# Fitting a Nanobody to a Loop-Rich Site on DNA Primase

How do we get a protein to hold on to a surface that is part grease and part charge? Our site, on DNA primase, is made mostly of loops, where phenylalanines, a proline and a leucine lie near acidic side chains and exposed backbone. Covering the nonpolar groups is generally favorable, but any polar group we bury gives up water and needs a partner in return.

Here is the target: MSYPNHKNRKYKFRLNKDLLPRVPEYLSEHGFEHDRSKTWSMILCPFHDDTNPSLSINLNIGCFNCFACGTKGGDLIAFHMKFKKISFIDACKDLGAWEECK

And here is our starting binder, a nanobody: QLQLVESGGGLVQAGGSMRLSCAASGTFHIAAMGWHRQAPGKQRELVAKIYYELITYDDSVKGRFTISRDNTKNTVYLQMNSLKVEDTAVYYCAARSVRRKSIEYWGQGTQVTVSS

Backbone model:
């Protein structure tokens, strides 16, 4: 009956989706030109060398699909995980959505 | 609008090392930065490129050259190790902005000379 004796065991952390950045602001921060007037925007795909926008991304939740290379995912966290080649928890931390529970 | 400034070229002995730098100035986000070279009597050829997180090397330089980028300074570096006489060329920095037309910008070039 032992919990792992790790430095973080006194503080529980979780994903808080309300703290995720808005998708248009995320895209602007990372240098992706996009059309804010639409729910779905075409952007340059960062997963293959792209000269014409081929990746469709939802500006509300960040689900995406590249019609040229086939890379896809279900939300902004998945996009960031693939873009930076990092774990789910590290992506949540990078996005500012990994919060301490009281 | 985008200006590229190379630095670091010069004369080096075969087997030696050299580091090239290229700084981009301007107001545009840069999708790709990289290096091309042109030896006397030859066409300009790609040496190394960074596109977002993707890195590409010409086969002739793999394992000897390393490209890296400092995104906070819009600067790309080329570390050239184990240099050969065949690496002698004018090295050009190139960049492509995220703009829809995909216009490619070039530096003035810097001479790298490898002596035996």
């Amino acid at each position: 009956m032992s919990y792992p004796n790790h430095k973080n065991r006194k503080y529980k952390f979780r994903l808080n989706k309300d703290l995720l950045p808005r998708v248009p602001e995320y895209l602007s921060e990372h240098g992706f030109e996009h059309d804010r007037s639409k729910t779905w925007s075409m952007i340059l795909c960062p997963f293959h060398d792209d000269t014409n926008p081929s990746l469709s991304i939802n500006l509300n939740i960040g689900c995406f699909n590249c019609f040229a290379c086939g890379t896809k995912g279900g939300d902004l966290i998945a996009f960031h995980m693939k873009f930076k080649k990092i774990s789910f928890i590290d992506a949540c931390k990078d996005l500012g959505a990994w919060e301490e529970c009281k | 609008q985008l200006q590229l400034v190379e630095s670091g070229g010069g004369l080096v002995q075969a087997g030696g090392s050299m580091r090239l730098s290229c700084a981009a100035s301007g107001t545009f986000h840069i999708a790709a930065m990289g290096w091309h070279r042109q030896a006397p009597g030859k066409q300009r050829e790609l040496v190394a490129k960074i596109y977002y997180e993707l890195i590409t090397y010409d086969d002739s330089v793999k394992g000897r050259f390393t490209i890296s980028r400092d995104n906070t300074k819009n600067t790309v570096y080329l570390q050239m190790n184990s240099l050969k006489v065949e690496d002698t060329a004018v090295y050009y920095c190139a960049a492509r902005s995220v703009r829809r037309k995909s216009i490619e910008y070039w530096g003035q070039g810097t001479q790298v000379t490898v002596s035996s």

Every structure and every effect on binding here is computed, not measured. Residues are numbered sequentially along each chain, without an antibody numbering scheme.

The nanobody uses its three binding loops, CDR1, CDR2 and CDR3. CDR1 meets target Gly31, CDR2 lies along the target loop from Cys45 to Asp50 and reaches helical Phe83 and Lys84, and CDR3 approaches target Glu33 and Asp49. A script chooses the substitutions, and each mutant is built on the running best and ranked against it.

## 1. Histidine 29 to leucine

We change histidine 29 to leucine, and the binder is now predicted to bind the target more readily. In this CDR1 position, histidine rests against target Gly31, and so does leucine. We have traded a polar ring for a nonpolar branch, but the unchanged contact does not explain the gain. This mutant becomes the running best, and Leu29 carries forward.

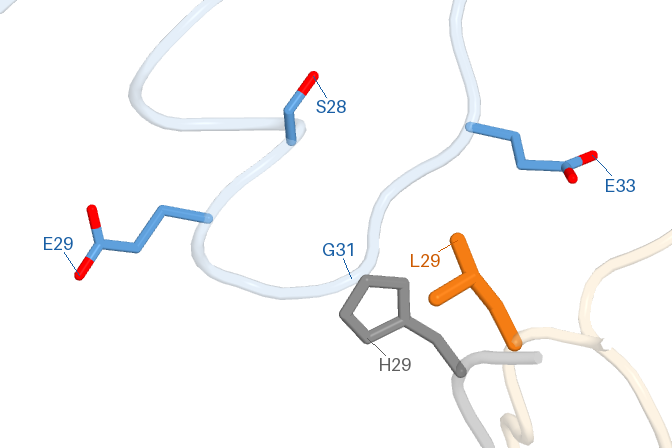
Histidine 29 (gray) to leucine (orange), with target residues including Gly31 and Glu33 in blue. Dashes in these pictures mark polar contacts in a single prediction; the text goes by what most predictions agree on, which may be fewer bonds.

## 2. Lysine 49 to glutamine

With lysine 49 to glutamine, the predicted association seems to deteriorate sharply. The binder's Lys49, in CDR2, forms a salt bridge with the target's Asp49. Glutamine can donate hydrogen bonds but has no charge, and the mutant cannot be placed reliably on the target. We can infer that the aspartate favors a positive partner, and we keep lysine.

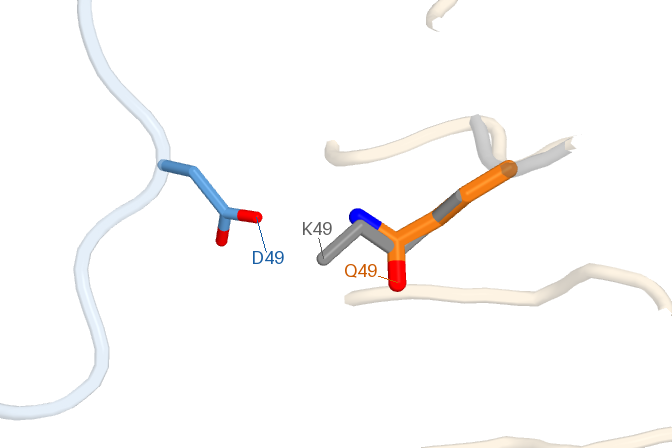
Lysine 49 to glutamine beside target Asp49, with the mutant laid onto the earlier pose.

## 3. Leucine 29 to glutamine, tyrosine 52 to tryptophan

If we introduce leucine 29 to glutamine and tyrosine 52 to tryptophan, what we see is looser predicted binding. Gln29 still lies against target Gly31. In CDR2, Trp52 keeps tyrosine's packing against target Phe32, Pro46 and Phe83, but loses its hydrogen bond to the Gly31 backbone. That bond is a plausible cause, although we cannot separate the two substitutions. Neither carries forward.

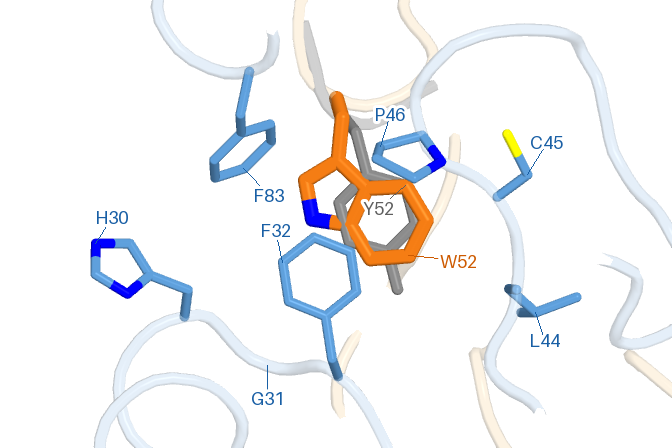
Tyrosine 52 to tryptophan among target Gly31, Phe32, Pro46 and Phe83.

## 4. Tyrosine 51 to tryptophan

The tyrosine 51 to tryptophan mutant's predicted affinity decreases greatly. In the running best, Tyr51 of CDR2 nestles against target Cys45, Pro46, His48, Asp49 and Asp50, and hydrogen-bonds to the backbone of Cys45 and Asp50. With tryptophan, no dependable binding arrangement emerges. A larger ring without the hydroxyl probably cannot reproduce that close fit, so tyrosine stays.

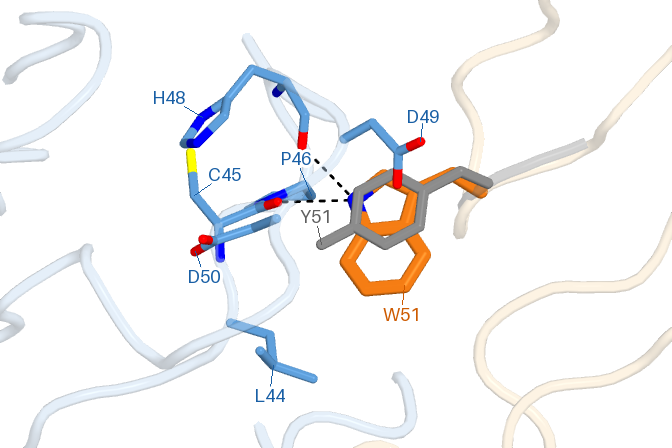
Tyrosine 51 to tryptophan beside target Cys45, Pro46, His48, Asp49 and Asp50.

## 5. Tyrosine 51 to alanine, tyrosine 52 to leucine

This mutant pairs tyrosine 51 to alanine with tyrosine 52 to leucine; predicted binding is greatly diminished. The tyrosines normally cover the surface around target Pro46 and bond to the target's backbone. Their replacements have neither rings nor hydroxyls, and the binder's placement becomes uncertain. Either loss might be enough, and the running best stands.

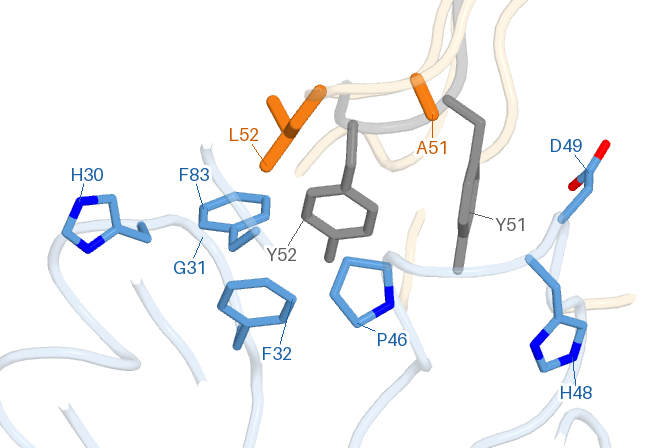
Tyrosine 51 to alanine and tyrosine 52 to leucine, laid onto the earlier pose near target Phe32, Pro46 and His48.

## 6. Tyrosine 52 to phenylalanine, glutamate 53 to alanine

Basically, tyrosine 52 to phenylalanine with glutamate 53 to alanine pushes predicted binding far downward. Tyr52 bonds to target Gly31, while its CDR2 neighbor Glu53 leans on target Phe83 and forms a salt bridge with Lys84. The mutant drops both hydroxyl and carboxylate, and gives no trustworthy complex to inspect. This pair alone cannot tell us which matters more, and we keep neither substitution.

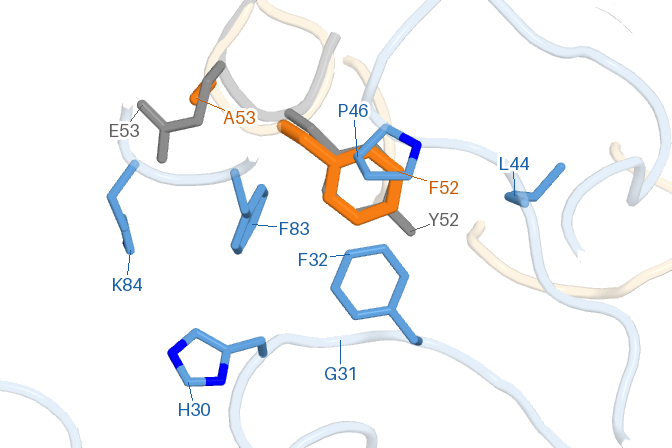
Tyrosine 52 to phenylalanine and glutamate 53 to alanine, with target Gly31, Phe32, Phe83 and Lys84.

## 7. Leucine 29 to histidine, lysine 49 to serine

We change leucine 29 to histidine and lysine 49 to serine, and the binder is now expected to bind far less readily. Its position on the target is unresolved. Histidine has already ranked below leucine beside target Gly31, and short, neutral serine cannot replace lysine's salt bridge to target Asp49. Both may contribute, and the result fits what glutamine does at binder position 49. The running best is unchanged.

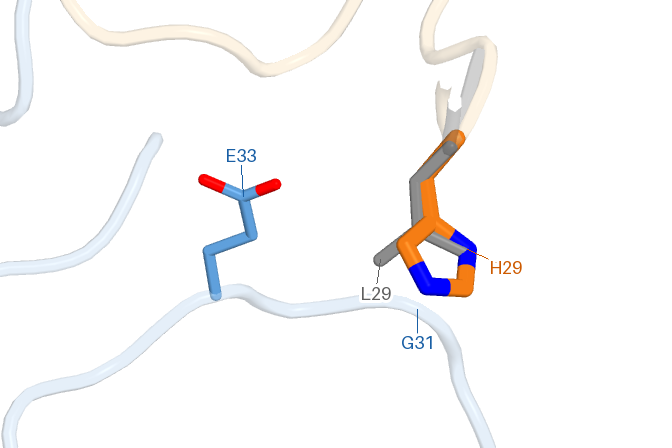
Leucine 29 to histidine near target Gly31 and Glu33.

## 8. Tyrosine 52 to phenylalanine

With tyrosine 52 to phenylalanine alone, the modelled association seems to deteriorate severely. Notice how little we remove: a single oxygen atom. The ring still sits against target Phe32, Pro46 and Phe83, but the hydrogen bond to the Gly31 backbone is gone.

The effect also spreads. Binder Tyr51 loses its packing against target Cys45 and Pro46, and binder Leu54 comes away from target Phe47. This suggests that the hydroxyl helps seat the whole of CDR2, and we retain tyrosine.

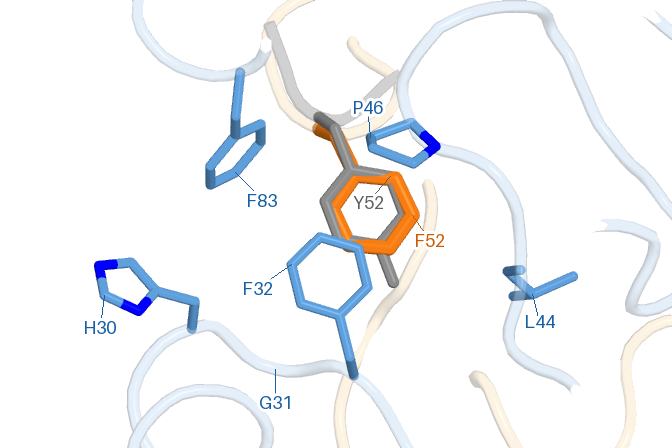
Tyrosine 52 to phenylalanine among target Gly31, Phe32, Pro46 and Phe83.

## 9. Leucine 29 to glycine

If we introduce leucine 29 to glycine, what we see is roughly steady predicted binding. With no side chain, the position gives up its hold on target Gly31. Elsewhere, binder Arg100 gains packing against target Pro53, while binder Val98 loses target Leu44.

Leucine's own contact therefore looks dispensable, and its advantage over histidine may have more to do with removing histidine. Since glycine brings no clear gain, the running best keeps Leu29.

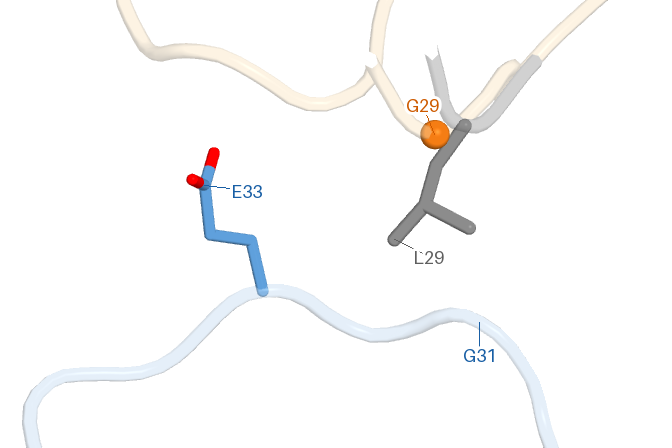
Leucine 29 to glycine near target Gly31 and Glu33.

## 10. Tyrosine 52 to leucine, arginine 99 to tyrosine

For the mutant with tyrosine 52 to leucine and arginine 99 to tyrosine, computed affinity decreases steeply. No convincing bound arrangement remains. In the running best, Arg99 of CDR3 only grazes target Glu33, whereas Tyr52 provides aromatic packing and the bond to target Gly31. Losing Tyr52 is the likelier cause, though the substitutions are not separated here. We take neither forward.

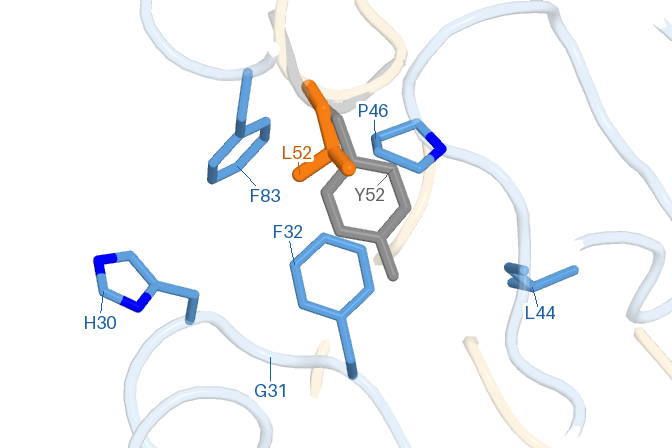
Tyrosine 52 to leucine, laid onto the earlier pose beside target Gly31, Phe32, Pro46 and Phe83.

## 11. Leucine 54 to phenylalanine

This mutant takes leucine 54 to phenylalanine; predicted binding is strongly diminished. Leu54, in CDR2, lies against target Phe47 and His48. We might imagine another ring suiting those aromatic neighbors, yet the mutant has no well-defined position on the target. Perhaps the space accepts a compact, branched side chain better than a broad, rigid one. Leucine stays.

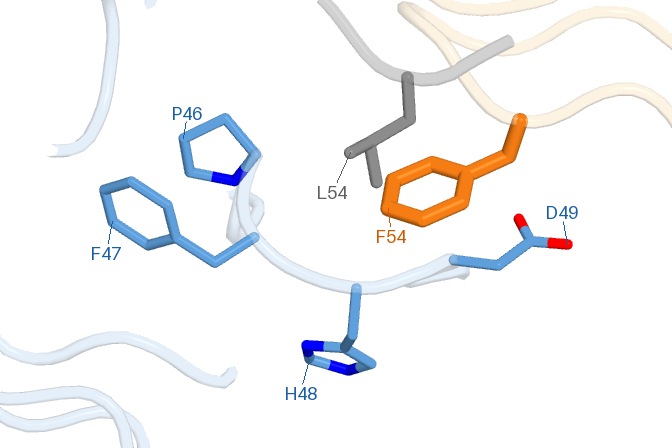
Leucine 54 to phenylalanine beside target Phe47 and His48.

## 12. Arginine 96 to leucine

Basically, arginine 96 to leucine pushes modelled binding a long way downward. Arg96, in CDR3, forms a salt bridge with target Asp49 and a hydrogen bond to the Asp50 backbone. Leucine can do neither and merely brushes target Leu44 and Asp50, while binder Leu54 also loses target Phe47. The target's Asp49 seems to need this arginine even with the binder's Lys49 present, so we keep it.

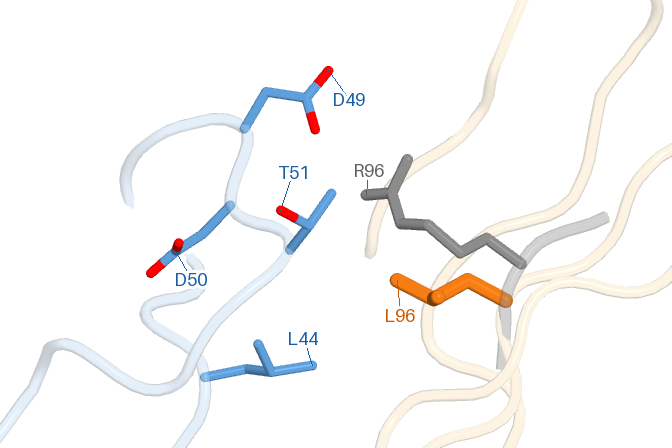
Arginine 96 to leucine with target Leu44, Asp49, Asp50 and Thr51.

## 13. Arginine 96 to tyrosine

We change arginine 96 to tyrosine, and the binder is now predicted to bind much less readily. Tyrosine can hydrogen-bond, but it cannot replace the salt bridge to target Asp49, and the complex is too uncertain to show new contacts. With both a nonpolar and a polar replacement faring poorly, arginine's charge and geometry are probably what count. The running best stands.

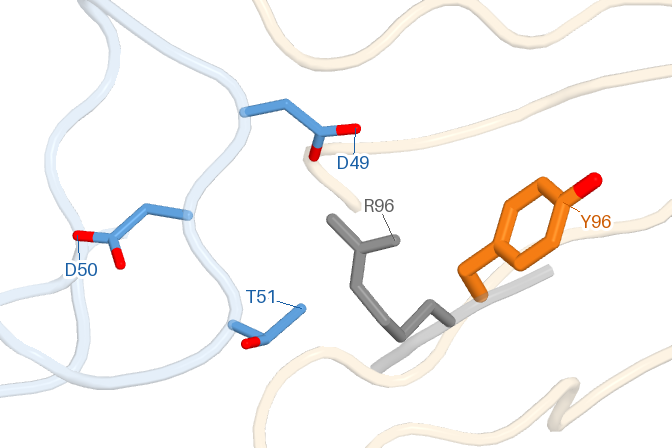
Arginine 96 to tyrosine near target Asp49, Asp50 and Thr51.

## 14. Tyrosine 51 to serine, leucine 54 to tryptophan

With tyrosine 51 to serine and leucine 54 to tryptophan, the predicted association seems to deteriorate drastically. We get no reliable placement, so we reason from the old contacts. Serine's hydroxyl probably falls short of the target backbone at Cys45 and Asp50, while tryptophan may crowd target Phe47 and His48. Either could account for the result, and neither carries forward.

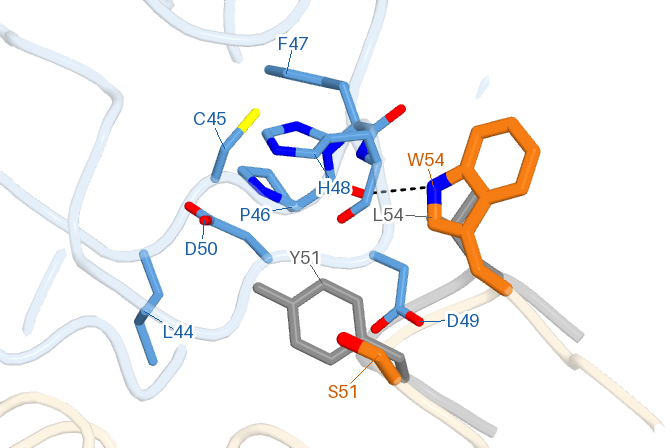
Tyrosine 51 to serine and leucine 54 to tryptophan along target Leu44 through Asp50.

## 15. Leucine 29 to asparagine, tyrosine 52 to phenylalanine

If we introduce leucine 29 to asparagine and tyrosine 52 to phenylalanine, what we see is far looser computed binding. Asn29 maintains contact with target Gly31. Phe52 still meets target Phe32, Pro46 and Phe83, but again lacks the bond to the Gly31 backbone. Phenylalanine causes a large drop by itself, so we need not blame asparagine. We stay with the running best.

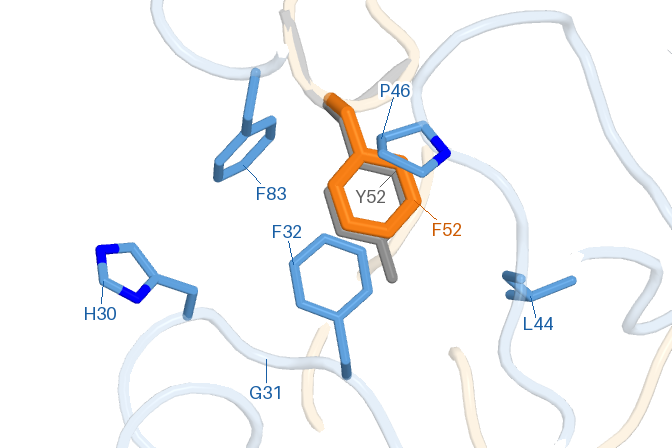
Tyrosine 52 to phenylalanine with target Gly31, Phe32, Pro46 and Phe83.

## 16. Tyrosine 51 to arginine

The tyrosine 51 to arginine mutant's expected affinity decreases sharply. Tyr51 lies against target Asp49 and Asp50, so a positive charge might sound attractive, but the mutant finds no credible fit. Together with the other replacements here, this suggests that the loop favors tyrosine's shape and backbone hydrogen bonding, which charge cannot make up for. Tyrosine remains.

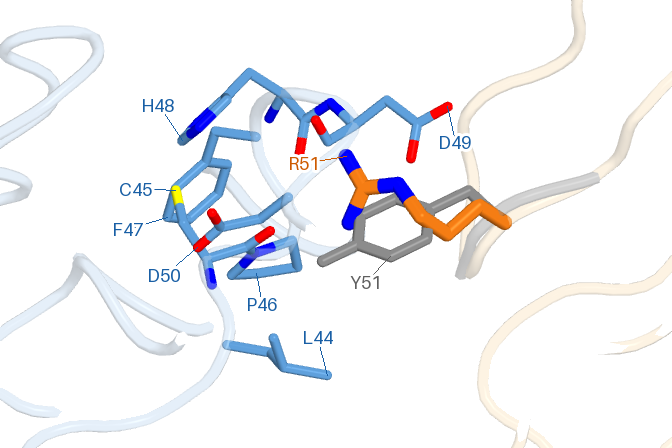
Tyrosine 51 to arginine, laid onto the earlier pose along target Leu44 through Asp50.

## 17. Glutamate 53 to serine

This mutant takes glutamate 53 to serine; predicted binding is diminished. Serine stays against target Phe83 and even adds a hydrogen bond to its backbone, but the salt bridge to target Lys84 disappears. The new bond apparently does not repay the lost charge pair, so we keep glutamate.

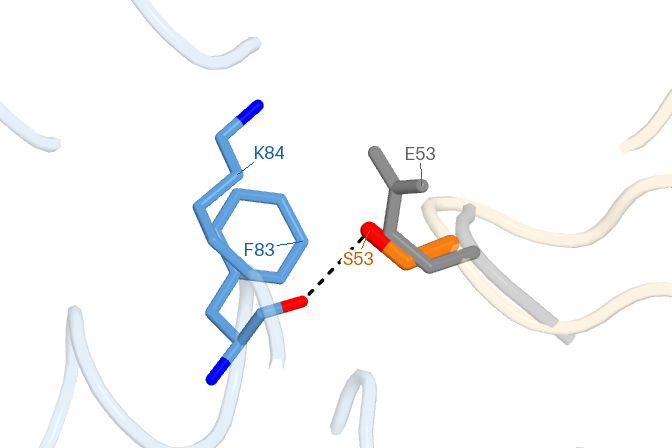
Glutamate 53 to serine beside target Phe83 and Lys84.

## 18. Arginine 99 to serine, lysine 101 to alanine

Basically, arginine 99 to serine with lysine 101 to alanine pushes predicted binding far upward. Both sit in CDR3. Ser99, like the arginine, only skims target Glu33. Lys101 has no lasting target contact, but Ala101 tucks against target Leu44 and Thr51, and binder Ser102 gains a backbone-to-backbone hydrogen bond with that threonine. In CDR2, Tyr52 adds packing against target Leu44, and Glu53 against target Lys84.

Shedding long, charged side chains may let CDR3 settle closer. The contacts point toward alanine, but neither substitution is tested alone, so the credit belongs to the pair. Both carry forward.

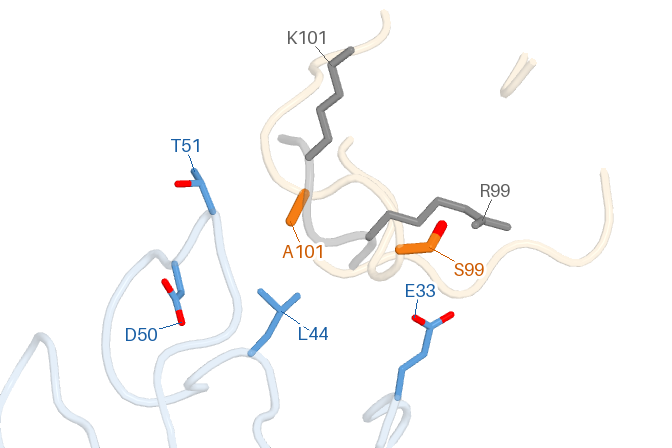
Arginine 99 to serine and lysine 101 to alanine near target Glu33, Leu44 and Thr51, with the old binder laid onto the new pose.

## What this target asks of a binder

The best design overall combines histidine 29 to leucine, arginine 99 to serine and lysine 101 to alanine. It ranks far above the start in predicted binding, and its interface is modelled with confidence.

Here is its sequence: QLQLVESGGGLVQAGGSMRLSCAASGTFLIAAMGWHRQAPGKQRELVAKIYYELITYDDSVKGRFTISRDNTKNTVYLQMNSLKVEDTAVYYCAARSVSRASIEYWGQGTQVTVSS

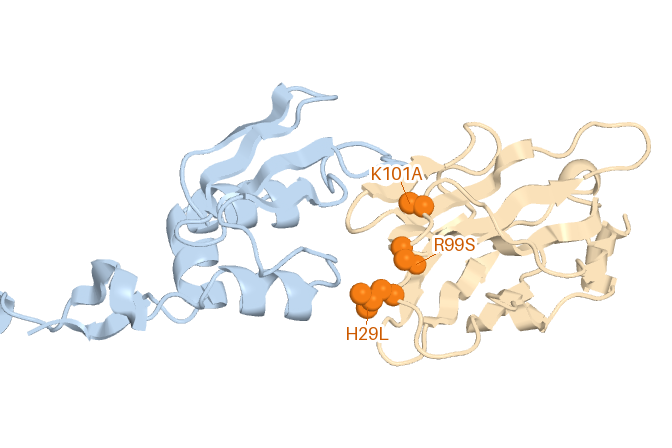
The whole final complex, with the target pale blue, the binder pale orange and the side chains that differ from the start as orange spheres.

The predictions favor an interface built on tyrosines at binder positions 51 and 52, each packing its ring against the target and hydrogen-bonding to its backbone. They favor matched charges around that core: binder Lys49 and Arg96 facing target Asp49, and binder Glu53 facing target Lys84. Binder position 54 does best with leucine against target Phe47 and His48, while position 29 accepts leucine or glycine about equally. In CDR3, they favor small side chains at 99 and 101 together, with the loop lying against target Leu44 and Thr51.

By the same predictions, we should avoid replacing either tyrosine, even with another aromatic, neutralizing the salt bridges, or putting a bulky ring at position 54. Nor should we add positive charge simply because the site has acidic residues. Here it seems to earn its place where it meets a specific partner.